The starting design is a 74-residue minibinder against VraC, a protein from Staphylococcus massiliensis.

Target: MIEGAFSKEEVEAYTSIFGLDDRDGVPPLYLASVWPKFKMFQPFHRAEILLLKTSVSVHDILEVHTSYRFQLTHIRTKVLRGSIYYTFKLSVFKQSTLIVEVTQTFVQSEVSHEIFS

Starting binder: MTKEEKEKYRKKAIKRLKKAVKYVKKKAKKMTEEEKEKYAPKVYMLFLVFIHKVRNKLGGNFKYIPPKKLLFGN

The binder's second helix supplies most of the interface, setting M45 among the target's A32, W35, P36, F41 and F106, and H52 along the strand at L51 to T54. Its first helix covers target I17 and F18, while its third reaches target H45 and R46. All structures and outcomes here are computed, not measured. Each candidate alters the best design so far and is compared with it.

## Candidate 1

Is the K42H, L46F, L48F variant worth pursuing for binding?

Prediction: No, it binds far worse. These second-helix replacements remove binder K42's salt bridge to target E10 and enlarge leucines that touched target Y14, Y30, S33 and I49. No reliable pose emerges, so crowding is only a guess.

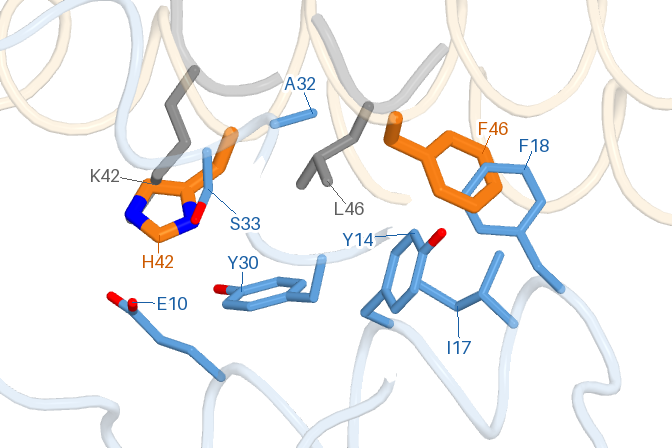
K42H and L46F, overlaid on the earlier pose near target E10, Y14 and Y30, with old side chains gray, new ones orange and target residues blue. Here and below, any dashes link polar atoms that lie close in one sampled model; the text follows the consensus of the predictions, so the two can differ.

## Candidate 2

Any binding benefit from Y44R, L48K and H52Y?

Prediction: No real benefit, no harm. Binder Y52 hydrogen-bonds to the backbone of target T54, and K48 to that of I49. But binder R44 sits near the like-charged target R46, and the third helix loses contacts. Gains and losses may cancel, and the starting design stays.

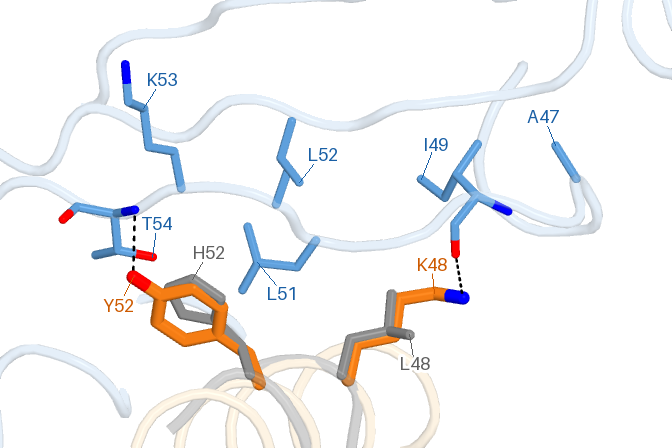
H52Y and L48K beside target I49 and L51 to T54.

## Candidate 3

Do L17F, K53E and F72P weaken the binder's hold?

Prediction: No, the hold is about the same. Binder position 53 shifts from target L20 to L29, while F17 and P72 make no lasting contact. Losing F72's packing against target H45 and R46 seems tolerable, though nothing is carried forward.

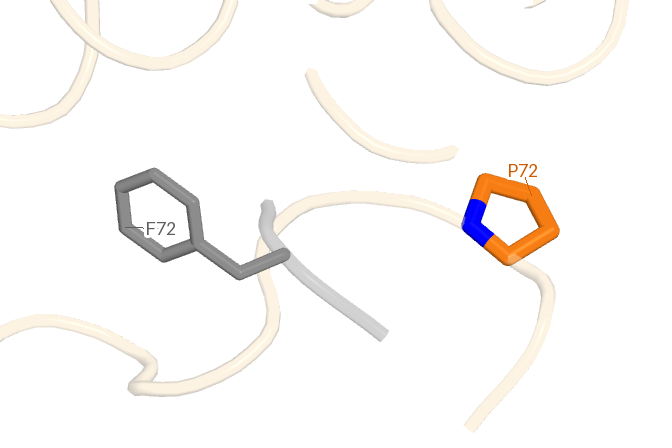
F72P, with the old binder overlaid on the new pose and no target residue near enough to draw.

## Candidate 4

Is P41V, V49T, H52Y a combination worth pursuing?

Prediction: Yes, it binds better, and all three replacements carry forward. Threonine is about valine's size, so binder T49 keeps the contact with target L29 while adding a hydrogen bond to Y14. Binder Y52 lies along the target strand, bonding to T54's backbone, and V41 keeps proline's partners. The new polar contacts may help, but none is tested alone.

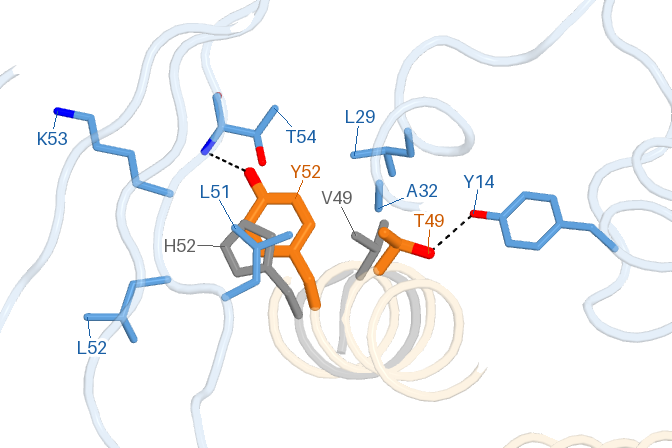
H52Y and V49T with target Y14, L29 and L51 to T54.

## Candidate 5

Does binding gain anything from R16G, F50P and K63R?

Prediction: No, they are a major liability, leaving no dependable pose. Binder R16 and F50 both rested on target F18, whereas loop residue K63 had no regular partner. Glycine and proline remove that cover and may also destabilize their helices.

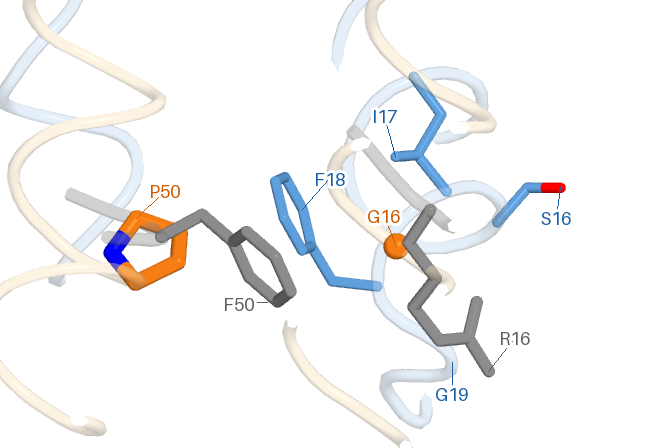
R16G and F50P near target I17 and F18.

## Candidate 6

Do K42L, Y44H and F47L loosen the binder's grip?

Prediction: Yes, greatly. Binder L42 still touches target S33 but cannot pair with E10's negative charge. Binder position 44 moves its backbone hydrogen bond from target I49 to A47, and L47 meets target F18 without an aromatic ring. The missing salt bridge is one plausible cause.

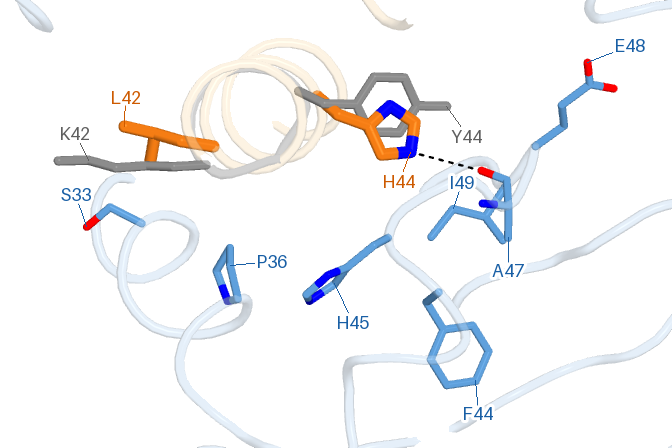
K42L and Y44H near target S33, A47 and I49.

## Candidate 7

Is the R16Y, A20V, K27R variant worth taking further?

Prediction: No, it binds much worse, with no trustworthy pose. In the first helix, R16 bonded to the backbone of target S16 and I17, A20 touched F18, and K27 paired with E10. Arginine preserves the charge at 27, so the changes near target F18 are likelier suspects.

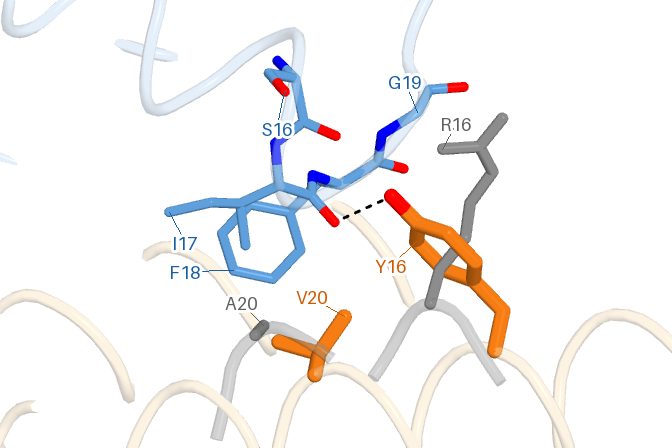
R16Y and A20V beside target S16 to G19.

## Candidate 8

Any benefit to binding from R16N, F47N and F50A?

Prediction: None. They do severe harm, and the pose is uncertain. All three original side chains leaned on target F18. Short polar asparagines and a tiny alanine probably cover its greasy ring poorly.

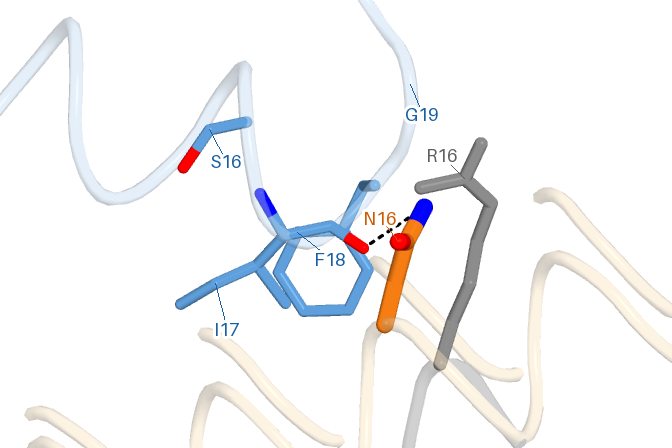
R16N near target I17 and F18.

## Candidate 9

Do V41P, F50Y and K53L reduce the hold on the target?

Prediction: No, the hold becomes firmer, making this the best design so far. Binder P41 returns against target P36 and H45, and Y50 keeps a ring on target F18. Binder L53 meets target L20 and L29 as lysine did, and an uncharged side chain may suit those leucines better. The gain comes despite binder R16 losing its backbone hydrogen bonds.

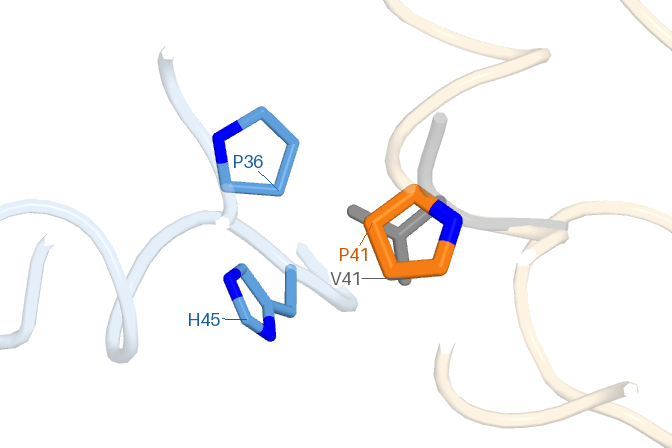
V41P against target P36 and H45.

## Candidate 10

Is K3E, L48K, I65K worth pursuing for binding?

Prediction: No, it binds worse. Binder E3 stays clear of the target, and loop residue K65 gains a salt bridge to target E48. Binder K48 puts a charge by the hydrophobic target I49, although candidate 2 tolerated that. Losing binder T49's bond to target Y14 and L53's contact with L20 may matter more.

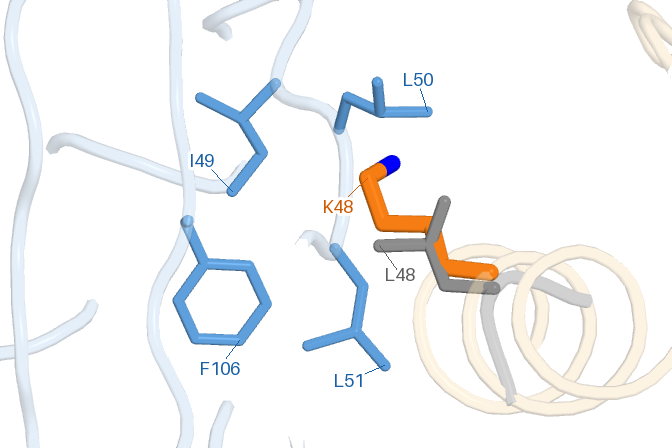
L48K near target I49, L51 and F106.

## Candidate 11

Does binding benefit from A20P, P67F and F72W?

Prediction: No, it suffers badly, and no convincing pose forms. Proline could distort the first helix where A20 touched target F18. Binder P67 had no stable contact, and F72 lay against target R46, so the added rings may contribute too.

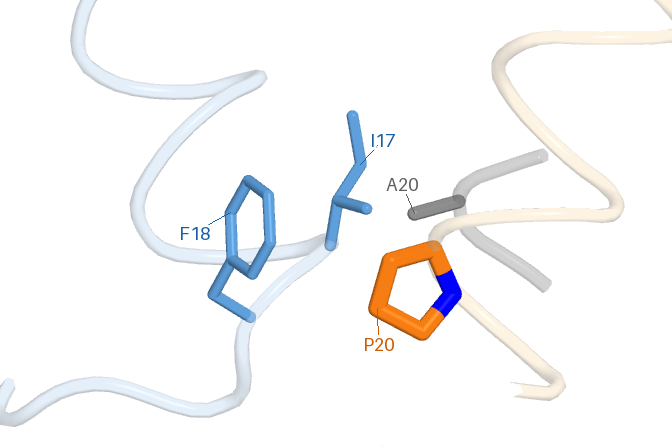
A20P beside target I17 and F18.

## Candidate 12

Do R16M, L17I and Y52F weaken the hold?

Prediction: Yes, sharply. Binder M16 still touches target F18, but position 17 loses that contact. Binder F52 keeps tyrosine's packing along the strand, yet lacks the hydroxyl to bond with target T54's backbone. That bond may matter, though the first-helix changes cloud the comparison.

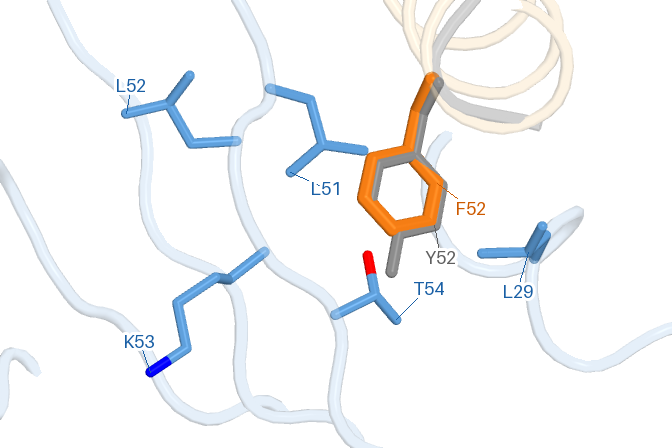
Y52F along target L51 to T54.

## Candidate 13

Is the A20G, P41Q, I65K variant worth pursuing?

Prediction: Yes, it binds better, and all three replacements are kept. Binder G20 gives up alanine's contact with target F18, while F47 regains one, perhaps using the freed room. Binder Q41 keeps target P36 and H45 as partners. The previously idle position 65 now forms a salt bridge with target E48, though the same bridge did not rescue candidate 10.

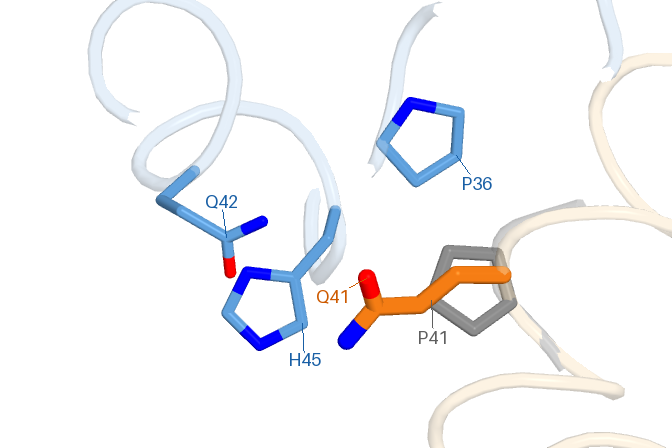
P41Q near target P36, Q42 and H45.

## Candidate 14

Any binding gain from R16H, F47V and K68Y?

Prediction: None, and the cost is large. Binder H16 stays on target F18, but the smaller V47 only grazes it. In the third helix, Y68 rests on target R46 without lysine's hydrogen bonds to the R46 and A47 backbone. Binder T49 also loses its partners, suggesting a wider disturbance.

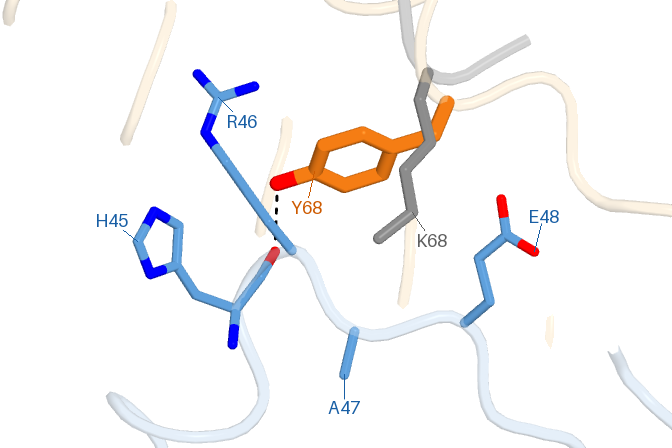
K68Y beside target H45 to E48.

## Candidate 15

Do R16H, K42Y and Y50H loosen the grip on VraC?

Prediction: Yes, by a wide margin. Binder Y42 trades the salt bridge to target E10 for a hydrogen bond to Y30. Both histidines touch target F18, but their small polar rings may suit it less well. Binder T49's bond to target Y14 disappears too.

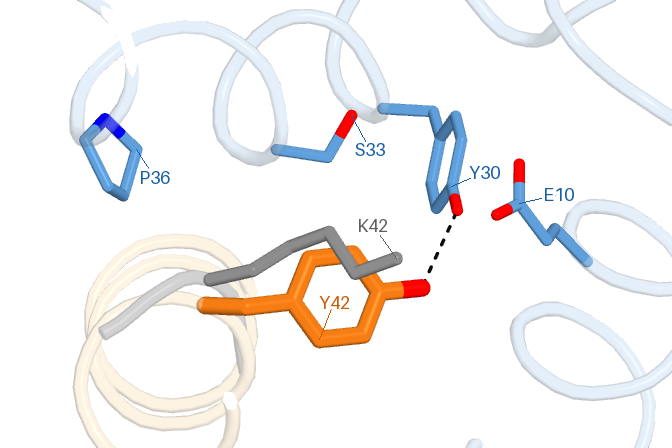
K42Y among target E10, Y30 and S33.

## Candidate 16

Is K42R, Y50G, Y52D a variant worth pursuing?

Prediction: No, it binds far worse. Binder R42 preserves the salt bridge to target E10, so that pairing alone is not enough. Binder G50 hardly reaches target F18, and D52 retains only target L51 from tyrosine's stretch of strand. Losing both rings is the likelier explanation.

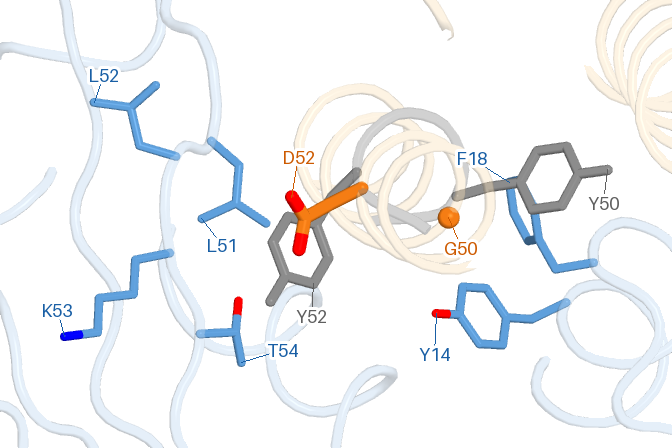
Y52D and Y50G near target F18 and L51 to T54.

## What VraC wants from a binder

Candidate 13 is the best overall, predicted to bind far better than the start. It carries A20G, P41Q, V49T, F50Y, H52Y, K53L and I65K.

Final binder: MTKEEKEKYRKKAIKRLKKGVKYVKKKAKKMTEEEKEKYAQKVYMLFLTYIYLVRNKLGGNFKYKPPKKLLFGN

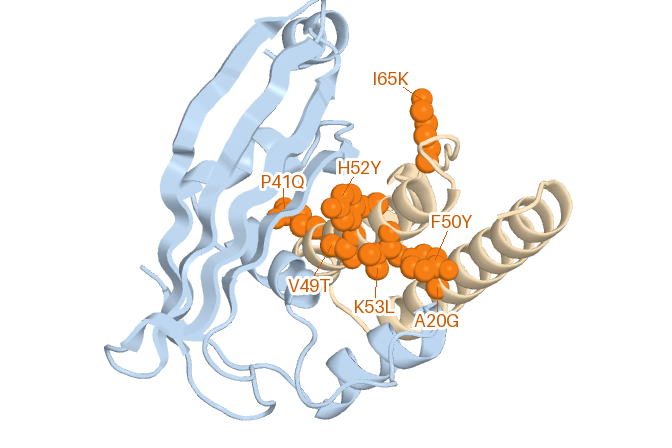
The final complex, with the target pale blue, the binder pale orange and side chains differing from the start as orange spheres.

Replacements always came in groups, so lessons about single positions are inferences. The predictions favor a hydrophobic second helix, with large rings at binder 47 and 50 against target F18 and leucine at 53 against target L20 and L29. Binder M45 and L46 stay in their hydrophobic niches in every improved design, though M45 is never varied.

Around that core, the predictions favor binder T49 bonding to target Y14, Y52 along the strand, K42 facing E10, and K65 and K68 near E48. Binder 41 accepts proline, valine or glutamine, while 20 seems best kept tiny.

Avoid shrinking the rings at binder 47, 50 and 52, or putting proline at 20 or 50. Be wary of replacing binder R16 or K42: every candidate that does so is predicted to bind far worse, even when their contacts survive.